# Reshaping a minibinder's interface with ribosomal protein uL11c

The target is large ribosomal subunit protein uL11c from land plants: MAPPKPGGKPKKVVGMIKLALEAGKATPAPPVGPALGSKGVNIMAFCKDYNARTADKAGFVIPVEITVYDDKSFTFILKTPHASVLLLKAAGVEKGSKDPKLEKVVKITIEQLRAIAAEKLPDLNCSSIESTMRIIAGTAANMGIEVDPPVLAPKRRNLCNPILVT

The starting design is a 90-residue minibinder: GHLPMIKAKSKDELYEKLKNNDEAKVLDIDDDEIIIKLKSGEIVTLYKEDAEEDEDGDTYIFHYTDEDGNDLYVQILKDFDGNWWAFVNQ

Structure prediction before any mutation:
Amino acid sequence: MAPPKPGGKPKKVVGMIKLALEAGKATPAPPVGPALGSKGVNIMAFCKDYNARTADKAGFVIPVEITVYDDKSFTFILKTPHASVLLLKAAGVEKGSKDPKLEKVVKITIEQLRAIAAEKLPDLNCSSIESTMRIIAGTAANMGIEVDPPVLAPKRRNLCNPILVT
Amino acid sequence: GHLPMIKAKSKDELYEKLKNNDEAKVLDIDDDEIIIKLKSGEIVTLYKEDAEEDEDGDTYIFHYTDEDGNDLYVQILKDFDGNWWAFVNQ
């Protein structure tokens, strides 16, 4: 990697801040202001940069890891939204329905599940999209989101392809 | 110890809130300087001309390190909506 600009990784890391922020809506309000201010980091510089880099992701809560250096500069990386957020957006709801005794079952398709898995795969230490899909399907089930058709109707699989179990 | 943020609709209101906040330890403040009492009891003056300022003049970061290596940060900023904030961290 070429040497970074000022604000890259020029010096010693003195801190790391992990936050989850709505895309495009970083402000000095908690948790951003107190976390960055305690380290002497320019709060508005972060807010401006974060909002610019997340402007195309409106409506998502995006995890960010902020690295603070000894010269008070910072870098940050944007993580993929949590699987729960991706599942809610795919299902077209703002909140999961966890009520198996009632109707209004929230559903997504296998293709939507596969797209989410493909997006999460680089952030996970998984060797296959099938394994990733299984993990995400588990998260969906815990949130009350049904995958149609079901992915795991049979039992566990070694390296199997559980995508179309009819 | 750690002080929270102070928010105001104007810089003058922010200065008044800072001077009236017992936890901030700000004895006096104007556009040129901040007089603040450290945890050690030492009274220091932080000058705007020495503060880190962004290009637009919307953010000022004051920094002081005492003889024991303890850091004081004061950040005064204006947000996107025009509200003013102060963060006093020591």

The site combines a proline-rich patch (target Pro28, Pro30 and Pro34), accessible backbone from target Gly37 to Ile43, and a helix bearing target Ile43, Met44, Cys47 and Lys48. Target Lys72 lies on a nearby strand. The binder meets this surface with several strands and their loops.

All structures and binding effects here are computed by a model rather than measured. Each design makes several swaps in the parent, the best binder so far. Swapped residues always belong to the binder.

## The helix and the neighbouring backbone

The first design has valine in place of Met5, glutamine in place of Asp56 and glutamine in place of Phe80. In the parent, Met5 lies against target Pro30 and Pro34. From the binder's loops, Asp56 forms a salt bridge with target Lys48, and Phe80 covers target Met44, Cys47 and Lys48.

The predicted consequence is strengthened binding, and this design becomes the parent. Val5 only grazes target Pro34, Gln56 hydrogen-bonds to target Lys48, and Gln80 loses target Cys47, while binder Asp79 gains target Met44. These mostly lighter contacts do not readily explain the gain.

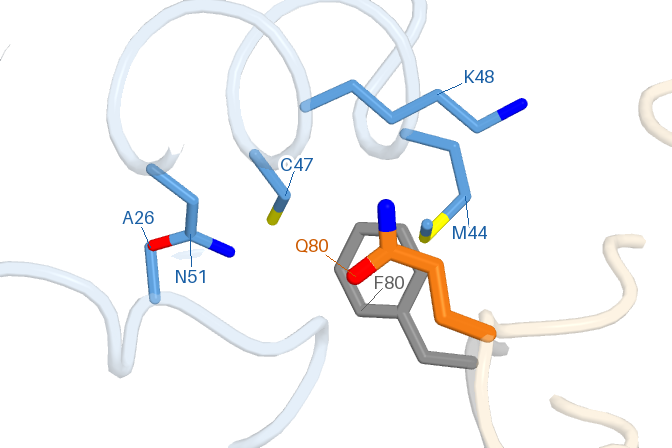
Glutamine (orange) in place of Phe80 (gray), with target Ala26, Met44, Cys47, Lys48 and Asn51 in blue. Here and below, any dashes link polar atoms that lie close in one sampled model; the discussion ignores those that don't recur across predictions.

Next come isoleucine in place of Gln75, histidine in place of Asn89 and asparagine in place of Ile61, all on strands. Gln75 hydrogen-bonds to the backbone of target Val41 and Ile43, and Asn89 to that of target Gly37. Ile61 touches target Asn42.

For this variant, predicted binding deteriorates sharply, and the parent stays. The model cannot place the binder reliably, so the new contacts are unknown. Lost hydrogen bonds are a plausible cause, since an isoleucine side chain cannot form any.

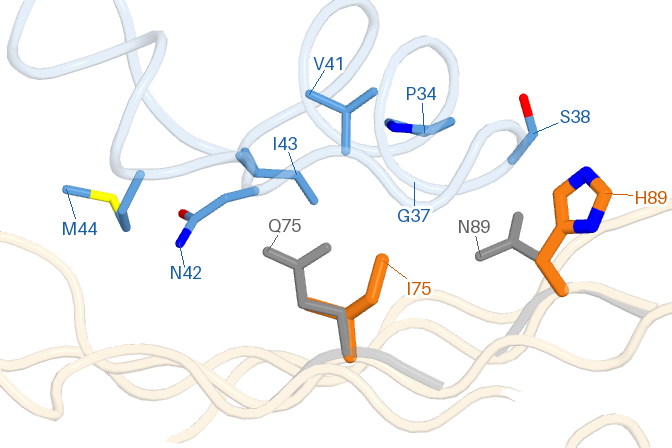
Isoleucine in place of Gln75 and histidine in place of Asn89, overlaid on the parent's pose near target Gly37, Val41 and Ile43.

Another design has methionine in place of Val5, isoleucine in place of Val74 and phenylalanine in place of Gln80. Val5 grazes target Pro34, strand residue Val74 has no lasting target contact, and Gln80 meets target Met44 and Lys48.

When introduced into this binder, the swaps improve predicted binding, giving a new parent. Met5 and Phe80 recover their original contacts, while Ile74 makes no steady one. Fuller nonpolar coverage may help, but removing Met5 and Phe80 also accompanied a gain. The net advance over the start rests on Gln56, Ile74 or both.

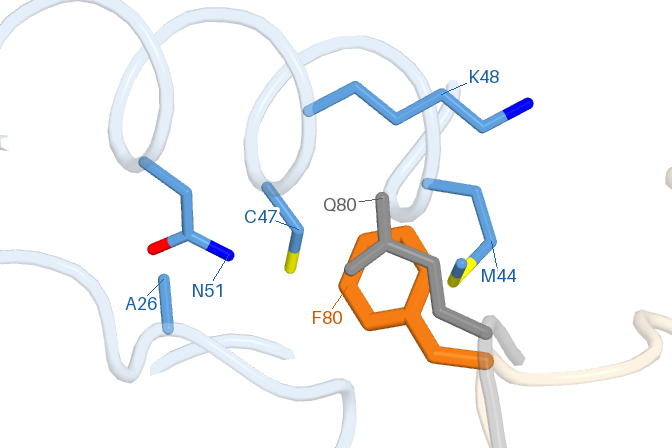
Phenylalanine in place of Gln80, beside target Met44, Cys47 and Lys48.

Now consider valine in place of Met5, tyrosine in place of Gln75 and phenylalanine in place of Asn89. The methionine touches the target's prolines, and the two amides bond to its backbone.

Carrying these swaps, the binder is predicted to bind far more weakly than the parent, which is kept. Its position is uncertain, but bulky rings probably fit poorly where the amides approach the backbone.

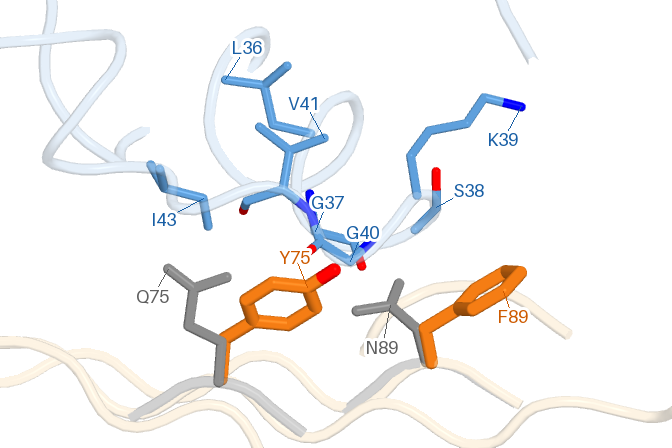
Tyrosine in place of Gln75 and phenylalanine in place of Asn89, overlaid on the parent's pose near target Gly37, Val41 and Ile43.

The next design puts glutamate in place of Gln56, glutamate in place of Asp58 and alanine in place of Thr59. In this parent, Gln56 only brushes target Lys48, and its loop neighbour Asp58 has no steady partner on the target. Strand residue Thr59 lightly touches target Asn42 and Met44.

If these swaps are made, the binder is expected to bind worse, so they are dropped. Both glutamates form salt bridges with target Lys48, but Ala59 loses target Met44, and binder Asn89 loses its bond to target Gly37. Exposed salt bridges compete with water and may not repay those losses.

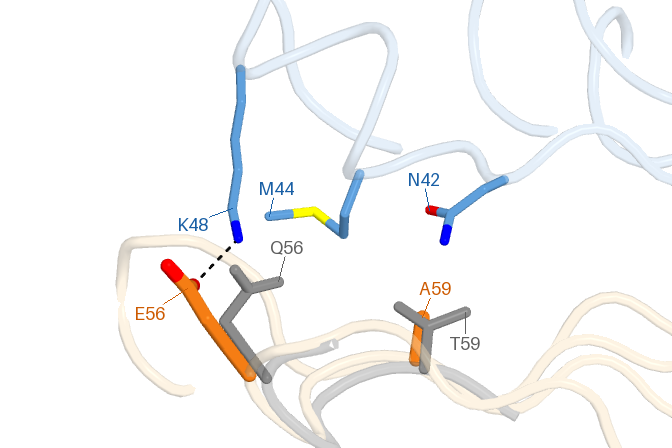
Alanine in place of Thr59 and glutamate in place of Gln56, with target Asn42, Met44 and Lys48.

## The proline patch and its surroundings

Take tryptophan in place of Met5, tyrosine in place of Leu77 and tyrosine in place of Trp85, all on strands. Met5 covers target Pro30 and Pro34, Leu77 nestles among target Pro28, Ile43 and Met44, and Trp85 rests on target Pro28 and Ala29.

The computed consequence is greatly weakened binding, and the parent stands. No dependable complex emerges. Tyrosine at position 77 may crowd a nonpolar spot, though either other swap could be responsible.

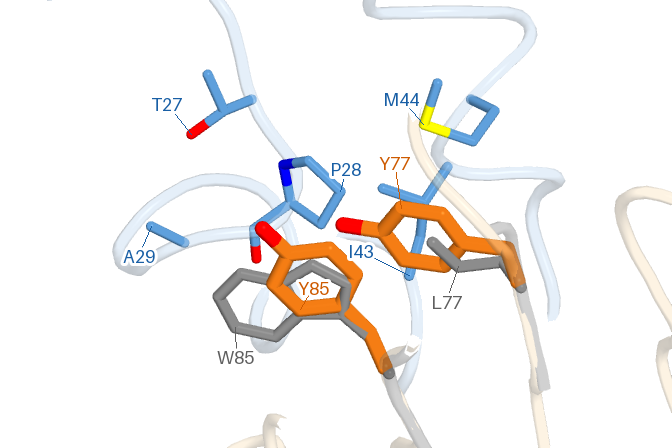
Tyrosines in place of Leu77 and Trp85, overlaid on the parent's pose near target Pro28, Ala29, Ile43 and Met44.

Another design combines aspartate in place of Gln56, arginine in place of Tyr73, tyrosine in place of Gln75 and leucine in place of Phe87. Gln56 brushes target Lys48, and Gln75 bonds to the target backbone. On the binder's strands, Tyr73 touches target Lys39 and Gly40 and hydrogen-bonds to target Lys72, while Phe87 spans target Pro28, Gly33, Pro34 and Ile43.

For this variant, modelled binding deteriorates severely, leaving the parent in place. The binder has no reliable placement. Arginine may be repelled by the target's lysines, and leucine offers less surface than phenylalanine.

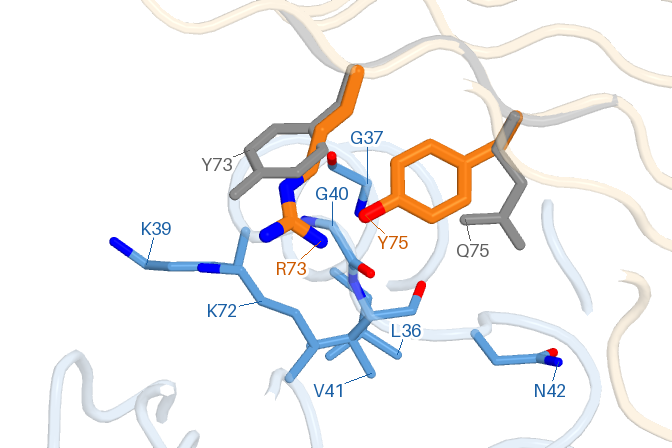
Tyrosine in place of Gln75 and arginine in place of Tyr73, overlaid on the parent's pose near target Lys39, Val41 and Lys72.

Next are valine in place of Met5, aspartate in place of Glu55 and serine in place of Asn89. Met5 meets the target's prolines, loop residue Glu55 has no stable target contact, and Asn89 bonds to target Gly37.

When introduced together, these swaps greatly impair predicted binding and are discarded. The binding geometry is unresolved. Since Val5 appears in an earlier improved design, suspicion falls more on serine, which may be too short to reach the backbone, though Asp55 is not excluded.

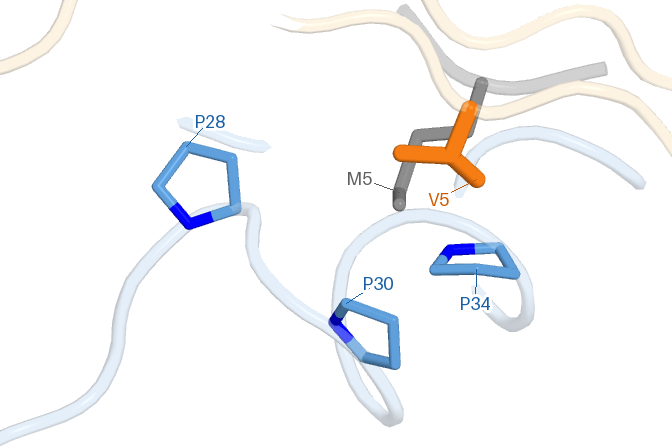
Valine in place of Met5, overlaid on the parent's pose near target Pro28, Pro30 and Pro34.

The following design has threonine in place of Asp79, tyrosine in place of Phe80 and valine in place of Trp85. Strand residues Asp79 and Trp85 both touch target Pro28, and Phe80 leans on the target helix.

Carrying these swaps, the binder falls far below the parent in predicted binding, and the parent is retained. There is no trustworthy structure to inspect, but proline rings pair well with aromatic faces, which valine lacks.

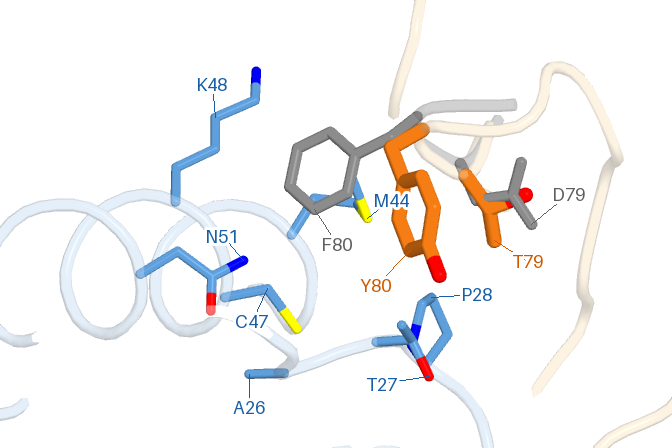
Tyrosine in place of Phe80 and threonine in place of Asp79, overlaid on the parent's pose near target Pro28, Met44 and Cys47.

Now take glutamine in place of Asp58, methionine in place of Gln75 and tyrosine in place of Phe87. Asp58 has no regular target partner, whereas Gln75 and Phe87 both meet target Ile43.

If these swaps are made, the binder is expected to bind much worse, so the parent remains. The model settles on no clear arrangement. Sizes change little, which suggests polarity matters: methionine lacks the amide, and tyrosine brings a hydroxyl to a largely nonpolar patch.

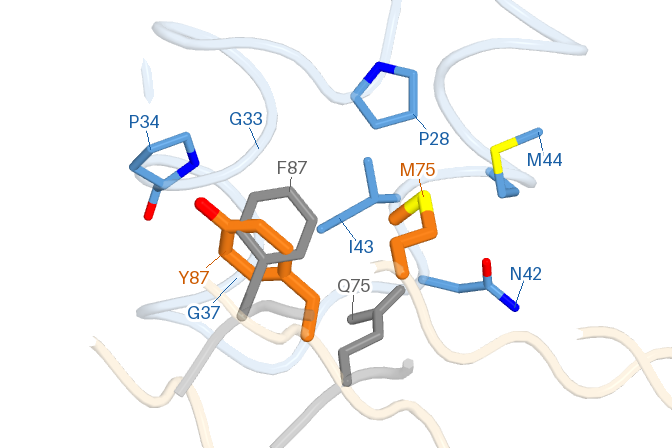
Tyrosine in place of Phe87 and methionine in place of Gln75, with target Pro28, Gly33, Pro34 and Ile43.

Another design carries glutamate in place of Asp58, histidine in place of Thr59, isoleucine in place of Phe80 and serine in place of Phe87. Asp58 and Thr59 make little or no target contact, while the phenylalanines cover the helix and the proline patch.

The predicted consequence is much weaker binding, and the swaps are left behind. The new contacts cannot be assigned, but removing both rings plausibly strips away much of the hydrophobic interface.

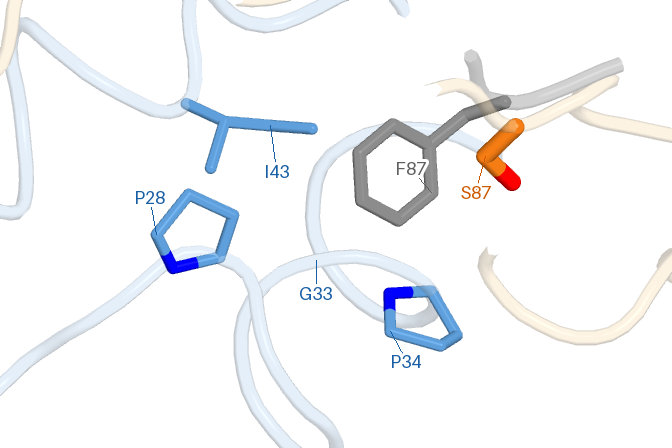
Serine in place of Phe87, overlaid on the parent's pose near target Pro28, Gly33, Pro34 and Ile43.

## Target Asn42, Lys72 and the centre of the site

Consider valine in place of Pro4, asparagine in place of Gln56, tryptophan in place of Thr59 and aspartate in place of Tyr73. Pro4, on the first strand, has no steady target contact. Gln56 skims target Lys48, Thr59 skims target Asn42 and Met44, and Tyr73 meets target Lys39, Gly40 and Lys72.

For this variant, predicted binding improves, and it becomes the parent. Trp59 lies against target Asn42 and Met44, while Val4 and Asn56 make no lasting contact. Asp73 still touches target Gly40, and both it and binder Asp71 form salt bridges with target Lys72. Binder Leu3 now reaches target Gly37, and binder Asn89 shifts its backbone bond from target Gly37 to Ser38. The broader ring and the charge pairing are both plausible contributors, but neither is tested alone.

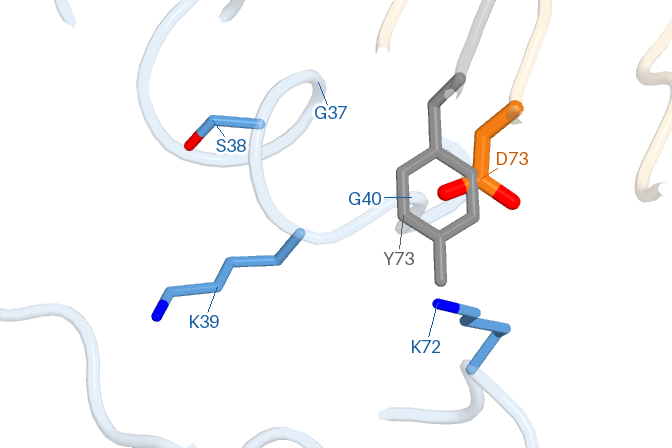
Aspartate in place of Tyr73, with target Lys39, Gly40 and Lys72.

This parent then receives phenylalanine in place of Trp59, tyrosine in place of His63, histidine in place of Gln75 and aspartate in place of Phe87. Trp59 covers target Asn42 and Met44, and His63, on the same strand, touches target Lys72. Gln75 and Phe87 hold the target's backbone and prolines.

When introduced, these swaps severely impair computed binding, and none is kept. The complex is poorly defined. Burying aspartate's charge against the prolines is probably costly, and histidine may not reproduce glutamine's bonds.

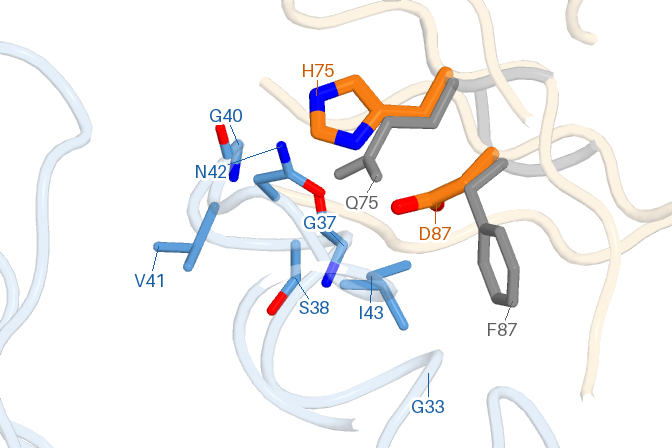
Histidine in place of Gln75 and aspartate in place of Phe87, overlaid on the parent's pose near target Gly33, Val41 and Ile43.

Next come methionine in place of Asp79, valine in place of Phe87 and leucine in place of Asn89. Asp79 and Phe87 share target Pro28, and Asn89 bonds to target Ser38.

Carrying these swaps, the binder is predicted to be greatly impaired relative to the parent, which stays. Its placement is doubtful, but valine probably underfills the ring's space, and leucine's side chain cannot hydrogen-bond.

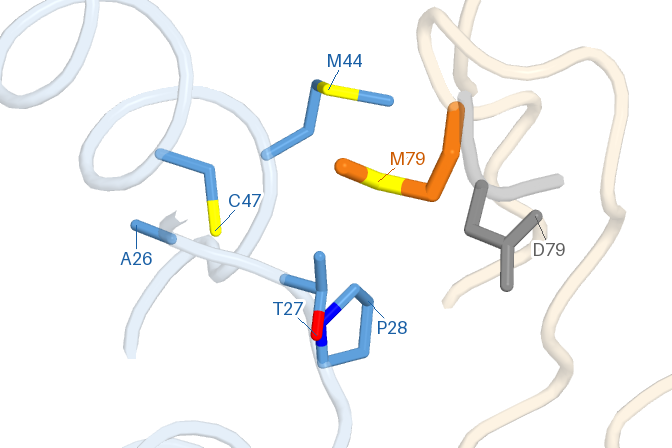
Methionine in place of Asp79, with target Ala26, Pro28 and Met44.

A further design has asparagine in place of His63, tryptophan in place of Asp73 and leucine in place of Gln75. His63 and Asp73 engage target Lys72, and Gln75 bonds to target Val41 and Ile43.

If these swaps are made, the binder is expected to bind far worse, so the parent is unchanged. No firm binding mode appears, although losing both the salt bridge and the backbone bonds is a likely cause.

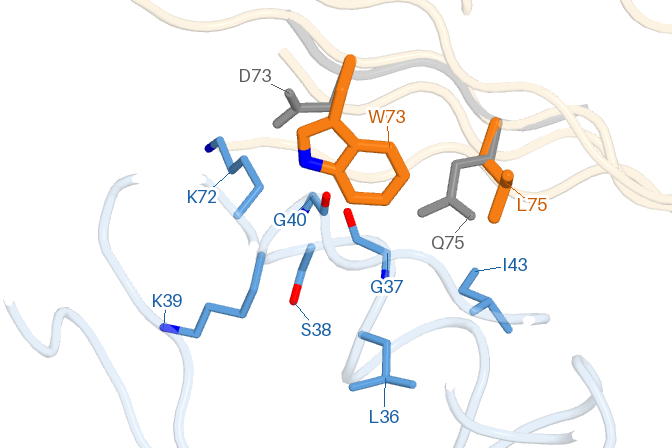
Leucine in place of Gln75 and tryptophan in place of Asp73, overlaid on the parent's pose near target Gly40, Ile43 and Lys72.

## The whole interface

The best design overall is the parent that introduces Trp59: GHLVMIKAKSKDELYEKLKNNDEAKVLDIDDDEIIIKLKSGEIVTLYKEDAEEDENGDWYIFHYTDEDGNDLDIQILKDFDGNWWAFVNQ

It differs from the start by Val4, Asn56, Trp59, Asp73 and Ile74. Its predicted binding is far better, and its interface is modelled with confidence.

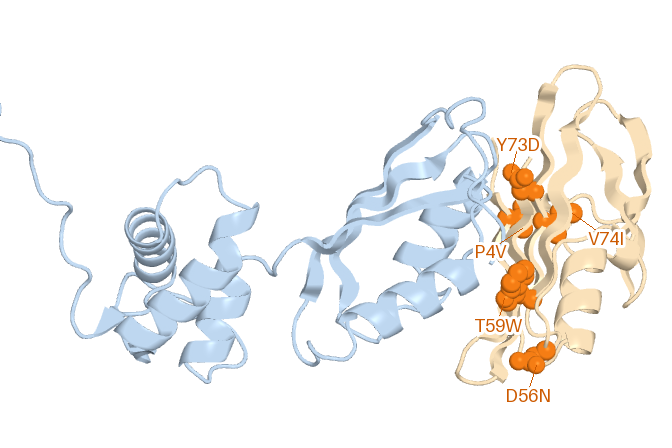
The final complex, with the target pale blue, the binder pale orange and side chains that differ from the start as orange spheres.

The predictions favor a nonpolar binder surface over the target's prolines and helix, supplied by Met5, Leu77 and the aromatic rings of Phe80, Trp85 and Phe87. Beside it, they favor the amides of binder Gln75 and Asn89 for hydrogen bonds to the target backbone. Every design that replaces Gln75, Trp85, Phe87 or Asn89 is predicted to bind far worse, although always with other swaps present.

Around that core, the predictions favor a combination of a large aromatic at binder position 59 and an acid at position 73, facing target Lys72. They give no support to adding acids near target Lys48, which already pairs with binder Asp54 in the best design. Above all, they argue against replacing the backbone-binding amides, shrinking the rings over the prolines, or bringing polar groups into that patch.